An isoleucine on an exposed β-strand sits at the center of this site on bacterial cyclic pyranopterin monophosphate synthase, with helices beside it and charged residues around the rim. The starting design is a 65-residue minibinder. All structures and binding effects here come from computation, not experiment.

Target sequence: MELSHVDENGAKMVDVGEKSATKRTAVARGEIKTKPETIILLTNKETPKGDVLNTARVAGIMAAKNTSSLIPMCHNVPLDNVKIEFEIGRDKVVVTATAVATYKTGVEMEALVAVSVASLTIYDMLKAVDKSMVIGEICLLKKEGGKSGIYERV

Starting binder: NPEVDAIVQIVYRNVKYAKELGIEDYTTTGVFDNEEDAEEFRRKIEKLLKEKGLSTKNVRVKLPQ

Backbone model:
């Protein structure tokens, strides 16, 4: 197996100059595991950072747009849309990000970065209350577009 | 039920501030261990959003898998 971002001198960007732009979609998901008390505190004024979820949504969207600055081998992809969705349970928050572009390479990294930064933002805003939170299970759920076809996590 | 009430307030604030920010393409879901809590959430969130002049279109309810 040969890695697409590696050559004899280490990491290298994939050359996309000859590729056609196509519609690309990727969905990523992650989870922040908390204490139940931490979820309850999101509802009241004891949370020092205010509205946690929309702050995280904006942070994730901004990070997705700036992915090439964070992930060195990623191309700069003009995104058509980034959507962030939350599921709130008694002791966790699930974050799902969908990235869409018309471009020569996929947007898996943009979706993963969006989830990661949204999750870190939730952590940062709640860490004074719960330092034991665990960000985990960050993964690609689905990708569409390009020549490699559709991926869906089972 | 303080756990349900907490999730109602989290989702309400999320819908409120999403509208203020002009964010329309999203969902926010309450997840509950049982049908009784899910129905309590549905009733309370619908009542609160209606009282505040906000739509329920972006809110979802589910039980764990």
């Amino acid at each position: 197996m040969e890695l697409s971002h590696v050559d004899e001198n280490g990491a290298k960007m994939v050359d996309v100059g000859e590729k056609s732009a196509t519609k690309r979609t990727a969905v990523a998901r992650g989870e922040i595991k908390t204490k139940p008390e931490t979820i309850i505190l999101l509802t009241n004024k004891e949370t020092p950072k205010g509205d946690v979820l929309n702050t995280a949504r904006v942070a994730g969207i901004m990070a997705a747009k700036n992915t090439s600055s964070l992930i060195p081998m990623c191309h700069n992809v003009p995104l058509d849309n980034v959507k962030i969705e939350f599921e709130i349970g008694r002791d966790k928050v699930v974050v799902t990000a969908t990235a869409v572009a018309t471009y020569k390479t996929g947007v898996e990294m943009e979706a993963l970065v969006a989830v990661s930064v949204a999750s870190l933002t939730i952590y940062d805003m709640l860490k004074a209350v719960d330092k034991s939170m665990v960000i985990g299970e960050i993964c690609l759920l689905k990708k569409e577009g390009g020549k490699s076809g559709i991926y869906e996590r089972v | 039920n303080p756990e349900v009430d907490a999730i109602v307030q989290i989702v309400y604030r999320n819908v409120k501030y999403a509208k203020e920010l002009g964010i329309e393409d999203y969902t926010t879901t309450g997840v509950f261990d049982n049908e009784e809590d899910a129905e309590e959430f549905r009733r309370k969130i619908e009542k609160l959003l209606k009282e505040k002049g906000l739509s329920t279109k972006n809110v979802r309810v589910k039980l764990p898998q």

That isoleucine is target I88. The binder lays its first helix across I88 and the neighboring helices, while its first strand pairs with the target's backbone at F86 and I88. Replacements are always in the binder, and each mutant is compared with the parent sequence, the best design up to that point.

Q: What do V4I, N14A and L21R, all in the first helix, do together?

A: Predicted binding is greatly reduced, and no reliable complex emerges. In the parent, N14 hydrogen-bonds to target N54, which alanine's side chain cannot do. L21R also brings positive charge near target R57, while V4 has no steady contact. Any of the replacements could contribute.

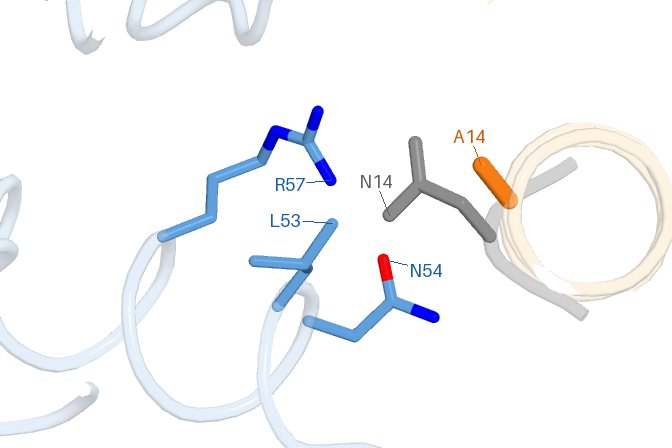
N14A near target L53, N54 and R57, with the old side chain gray, the new one orange and target residues blue. The close-ups each come from a single predicted structure, whose polar contacts are dashed; the text counts only contacts that most of the models share.

Q: How does N14D fare with the loop replacements E24T and Y26F?

A: Predicted binding is greatly improved. D14 stays against target L53 and trades hydrogen bonds to N54 for a salt bridge with R57, a natural partner for a carboxylate. F26 only grazes R57, where Y26 packed, and T24 makes no steady contact. Binder R13 gains a salt bridge to target D51, though T27 loses its backbone pairing with target F86. The charge pairs plausibly help, but the replacements share the credit. This becomes the parent sequence.

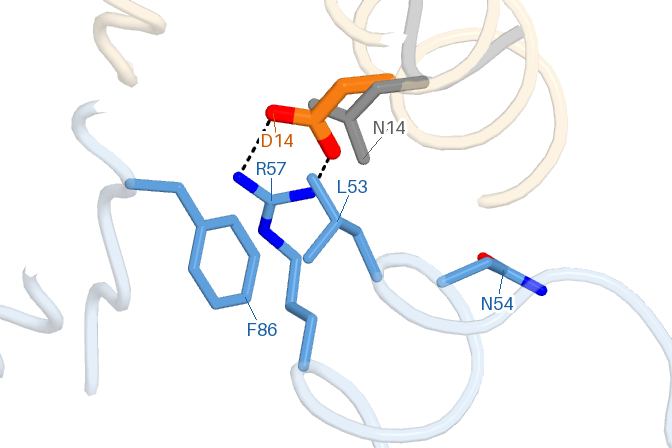
N14D with target L53, N54, R57 and F86.

Q: What follows from I10K in the helix, plus T28I and T29H in the strand?

A: The mutant has sharply reduced predicted binding and no dependable pose. I10 normally nestles among target I39, L42, T43, L53 and I88, where burying a charge is probably costly. The strand replacements might also disturb T29's backbone pairing.

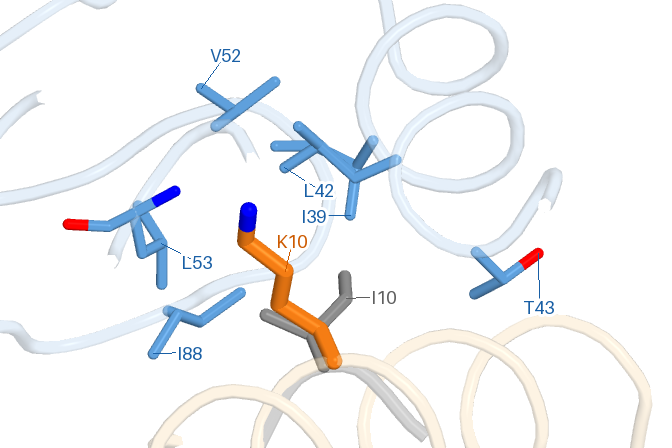
I10K overlaid on the parent's pose, among target I39, L42, L53 and I88.

Q: And I10D with R13Q and T29Y?

A: Again predicted binding is greatly reduced, without a settled pose. Aspartate would put the opposite charge into the same hydrophobic patch, glutamine cannot keep R13's salt bridge, and tyrosine adds bulk beside target E87. A charge at position 10 is suspect, though neither mutant tests it alone.

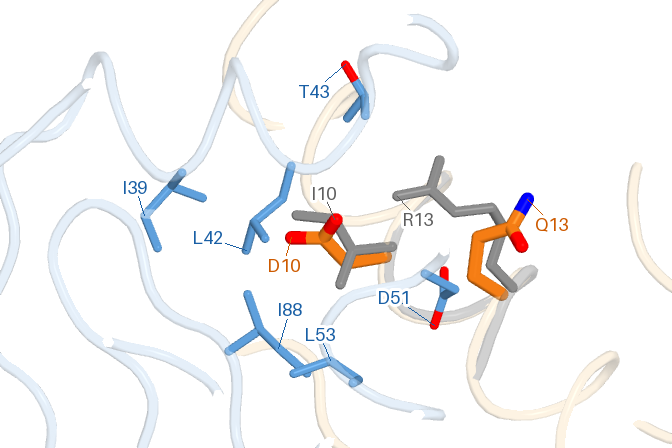
I10D and R13Q overlaid on the parent's pose, near target L42, T43, D51 and I88.

Q: What does R13G, midway along the helix, do by itself?

A: It reduces predicted binding. Arginine hydrogen-bonds to the backbone of target L42 and T43 and pairs with D51, whereas glycine merely brushes G50 and N54. New hydrogen bonds from binder D14 to target N54 do not compensate. The long, charged side chain appears to matter, and glycine may also loosen the helix.

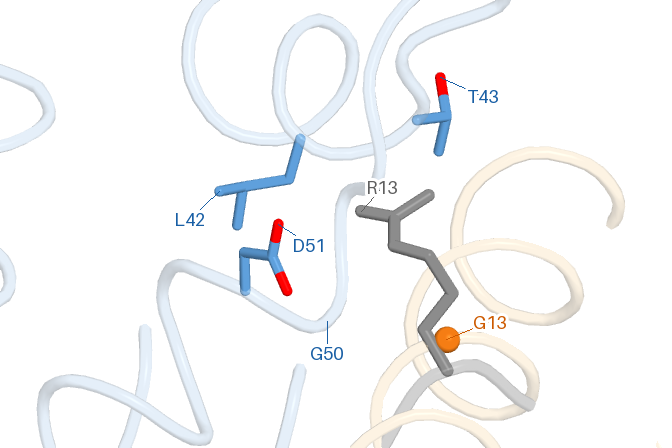
R13G with target L42, T43, G50 and D51.

Q: How does a mutant carrying A6S, L21Y and D33S compare?

A: Predicted binding is reduced. A6 rests on target I40, which the more polar serine hardly reaches. Y21 keeps contact with target V58 and adds N54, while S33 loses a faint contact with R90. Binder E3's salt bridge to R90 also disappears, leaving several possible causes.

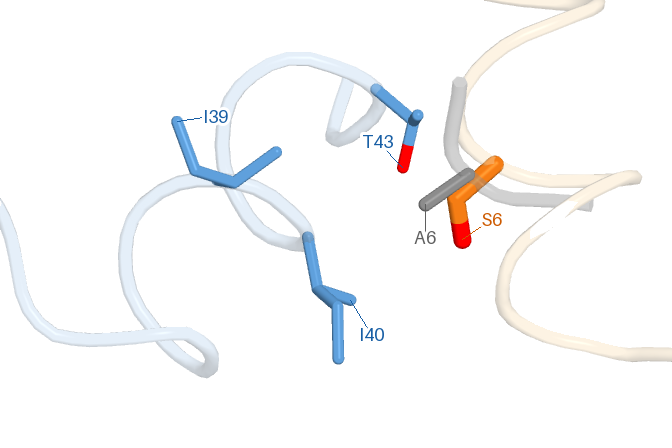
A6S beside target I39, I40 and T43.

Q: What about E3R in the helix, D25E in the loop and V31A in the strand?

A: The result is reduced predicted binding. R3 replaces a salt bridge to target R90 with a like charge close by. A31 keeps its backbone bond to target I88 but packs against E87 instead, and E25, like D25, only skims K83. Repulsion and lost hydrophobic contact are both plausible costs.

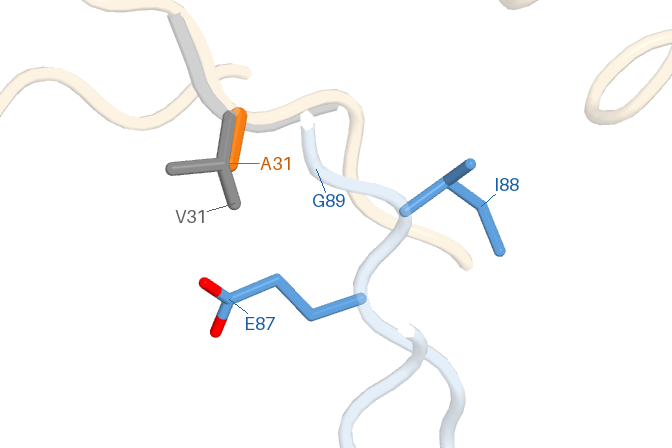
V31A alongside target E87, I88 and G89.

Q: What happens when F26Y alone restores the loop's tyrosine?

A: Predicted binding is reduced. Both rings lightly touch target R57, K83, I84 and E85, so the contacts do not explain it. Still, the hydroxyl is disfavored here, suggesting that Y26F contributed to the earlier gain.

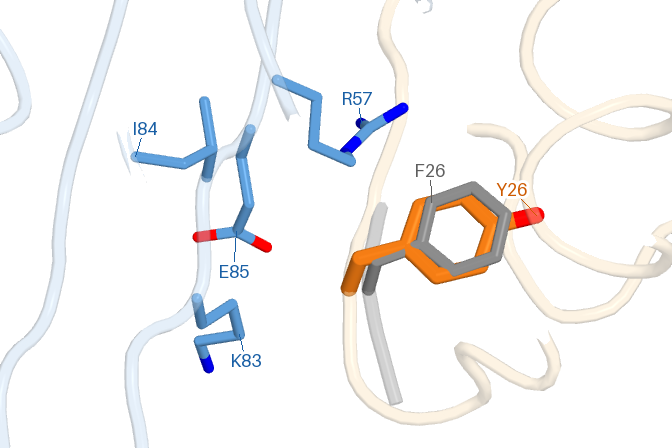
F26Y near target R57, K83, I84 and E85.

Q: What is the effect of V11D, D25P and K62R, spread over helix, loop and second strand?

A: Predicted binding is steeply reduced, and the pose is uncertain. V11 lies at the edge of target I88, a poor neighbor for a charge, and proline could reshape the loop near K83. Arginine could in principle preserve K62's salt bridge with target E87. The causes cannot be separated.

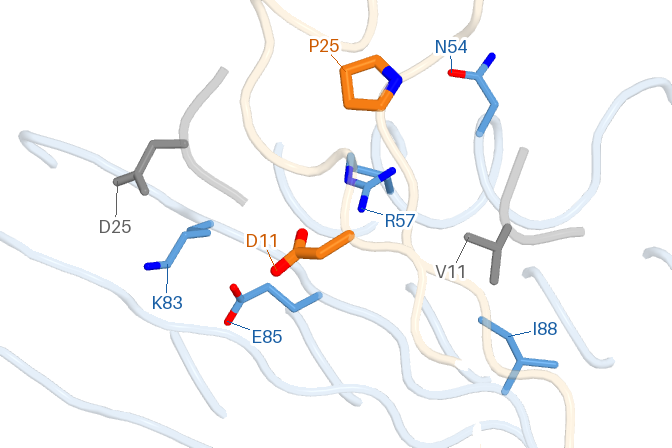
V11D and D25P overlaid on the parent's pose, near target R57, K83 and I88.

Q: How does the helix respond to E3K, I7K and L21F?

A: Greatly reduced predicted binding follows, with no trustworthy complex. K3 would face the positive target R90, and K7 would put charge where isoleucine covers I88 and G89. These seem likelier problems than a larger hydrophobe beside target V58.

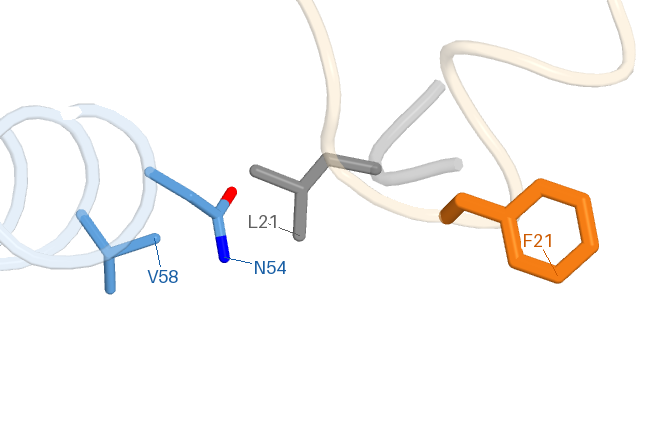
L21F overlaid on the parent's pose, beside target N54 and V58.

Q: What comes of A6V with the loop replacements F26L and T27V?

A: Predicted binding is much reduced, and no clear pose forms. Valine may crowd target I40, and leucine removes the ring near K83. T27 bonds to target E85 through its backbone, which valine retains, so the old contacts give no definite explanation.

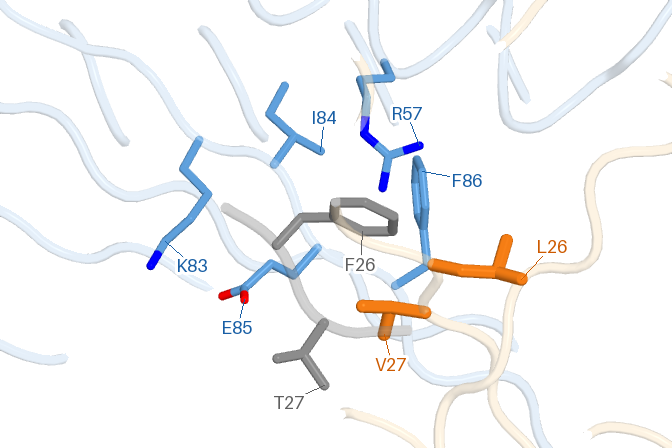
F26L and T27V overlaid on the parent's pose, near target R57, K83 and E85.

Q: Where do L21P, D25L and D33R lead?

A: They lead to strongly reduced predicted binding and an unresolved pose. Proline may distort the helix where L21 meets target V58. The other replacements remove negative charges near target K83 and R90, with R33 possibly adding repulsion.

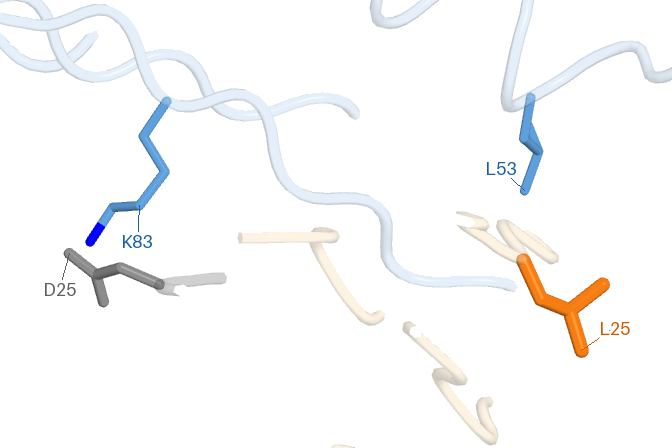
D25L overlaid on the parent's pose, with target L53 and K83.

Q: What do I10M, D14L and L21W do in the helix?

A: Predicted binding is greatly reduced, although a complex still forms. M10 keeps most of isoleucine's partners but loses target I39. L14 packs against target L53 and F86 at the cost of the R57 salt bridge, and W21 loses V58. Larger or more hydrophobic side chains evidently need not fit better.

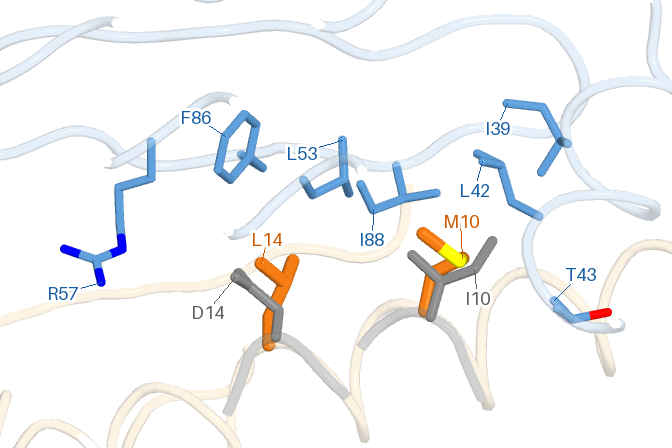
I10M and D14L with target I39, L53, R57, F86 and I88.

Q: What does E3M do near the start of the helix?

A: This replacement improves predicted binding. Methionine gives up the salt bridge to target R90 but still lies against it, and also reaches P36, I39 and I40. Binder D33 now pairs with R90. The flexible, nonpolar side chain seems to cover a patch that glutamate leaves unused. The mutant becomes the parent sequence.

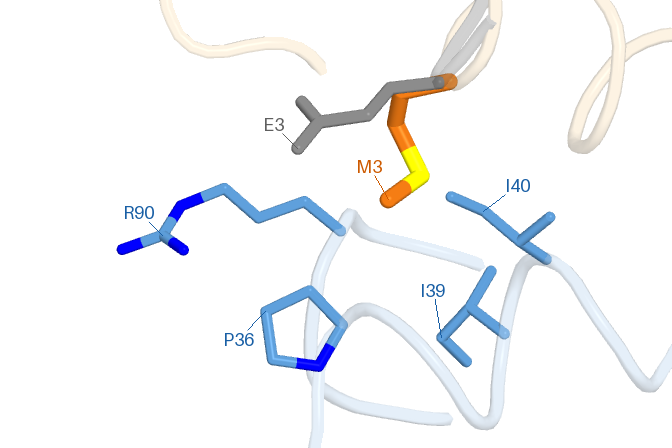
E3M among target P36, I39, I40 and R90.

Q: How does this parent take P2K, D14N and F26Y?

A: Predicted binding is heavily reduced, with no convincing pose. P2 has no steady contact to lose, but neutral N14 cannot form the salt bridge to target R57, and Y26 is already known to be disfavored. Undoing these earlier replacements probably explains much of the loss.

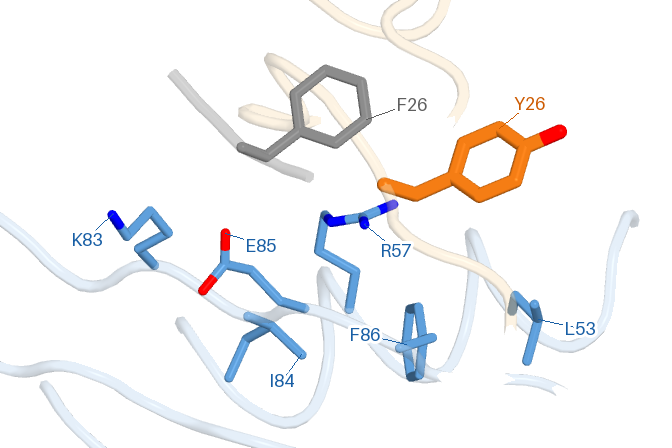
F26Y overlaid on the parent's pose, near target R57, K83 and E85.

Q: What about P2R in the helix, T27N in the loop and V31I in the strand?

A: Together they give improved predicted binding. R2 reaches target I40, unlike proline, and N27 keeps the backbone bond to E85. I31 retains its hold on target I88 and adds packing against E87. Binder D14 slips off target L53. Extra packing may explain the gain, but no replacement is isolated. All three enter the parent sequence.

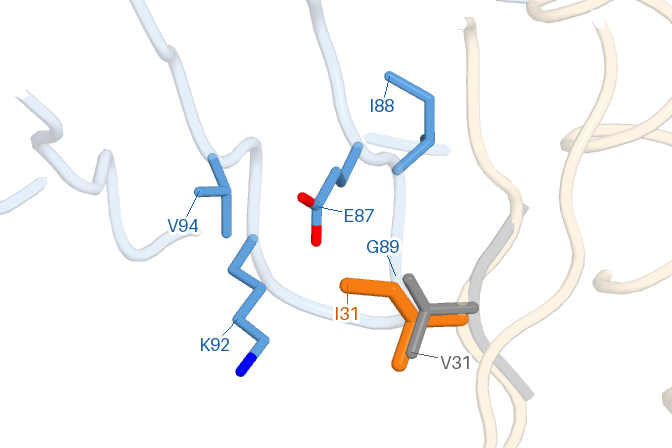
V31I with target E87, I88, G89, K92 and V94.

Q: What does N27H do in the loop?

A: Predicted binding is essentially unchanged. Histidine keeps the bond to target E85, consistent with a contact made through the backbone. Binder D14 gains packing and K62 loses some, with no clear net effect. The parent keeps N27.

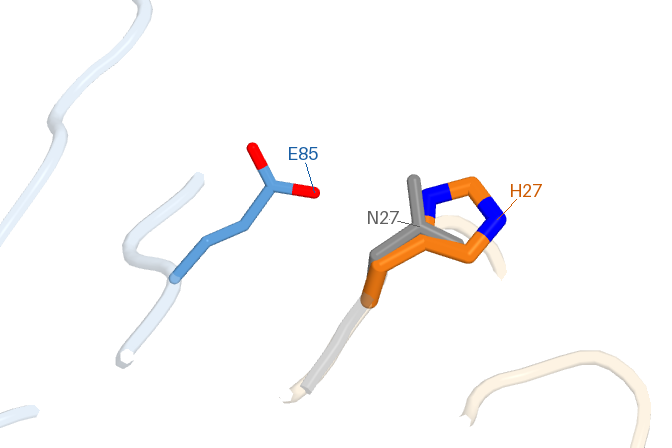
N27H beside target E85.

Q: How does M3E combine with A18G in the helix and F26Y in the loop?

A: Predicted binding is greatly reduced, and the complex cannot be placed reliably. E3 would give up methionine's hydrophobic contacts, and Y26 restores the disfavored hydroxyl near target K83. A18 only grazes target R57, but glycine could weaken the helix.

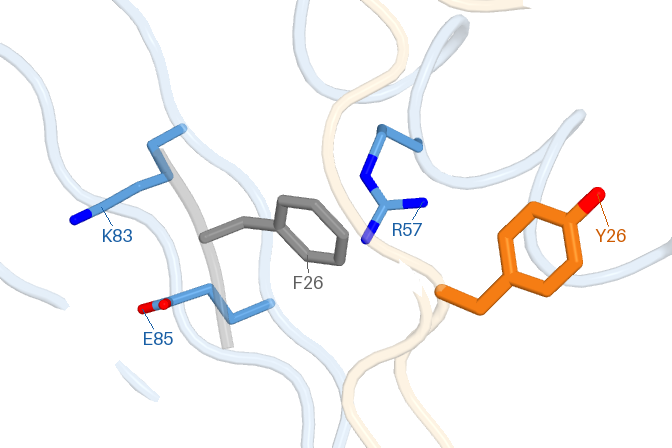
F26Y overlaid on the parent's pose, with target R57, K83 and E85.

The best design carries P2R, E3M, N14D, E24T, Y26F, T27N and V31I. Its predicted binding is greatly improved over the start, and its interface is modelled with confidence.

Final binder: NRMVDAIVQIVYRDVKYAKELGITDFNTTGIFDNEEDAEEFRRKIEKLLKEKGLSTKNVRVKLPQ

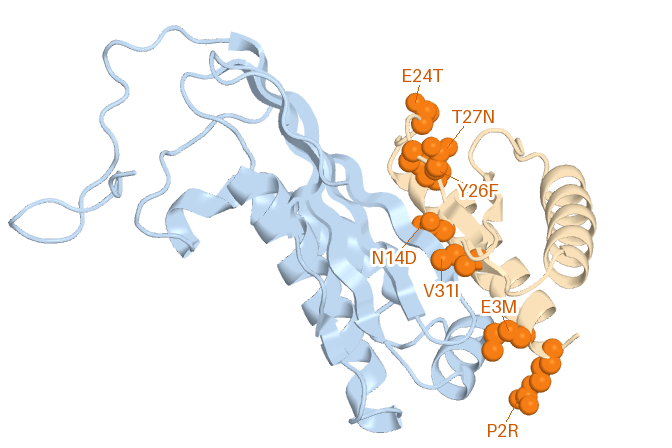
The final complex, with the target pale blue, the binder pale orange and side chains that differ from the start as orange spheres.

The predictions favor a hydrophobic center: binder I7, I10 and I31 around target I88, a small A6 against I40, and methionine at position 3 reaching P36, I39 and I40. Backbone pairing from binder positions 29 and 31 holds the target's exposed strand, while position 27 accepts asparagine or histidine.

Around the rim, they favor complementary charges, with binder R13 facing target D51, D14 facing R57, D25 facing K83, D33 facing R90 and K62 facing E87. Single replacements directly support M3, R13 and phenylalanine over tyrosine at position 26. The other preferences rest on contacts and combined mutants, which also argue against charge in the hydrophobic center, positive residues opposite R90, and glycine or proline within the contacting helix.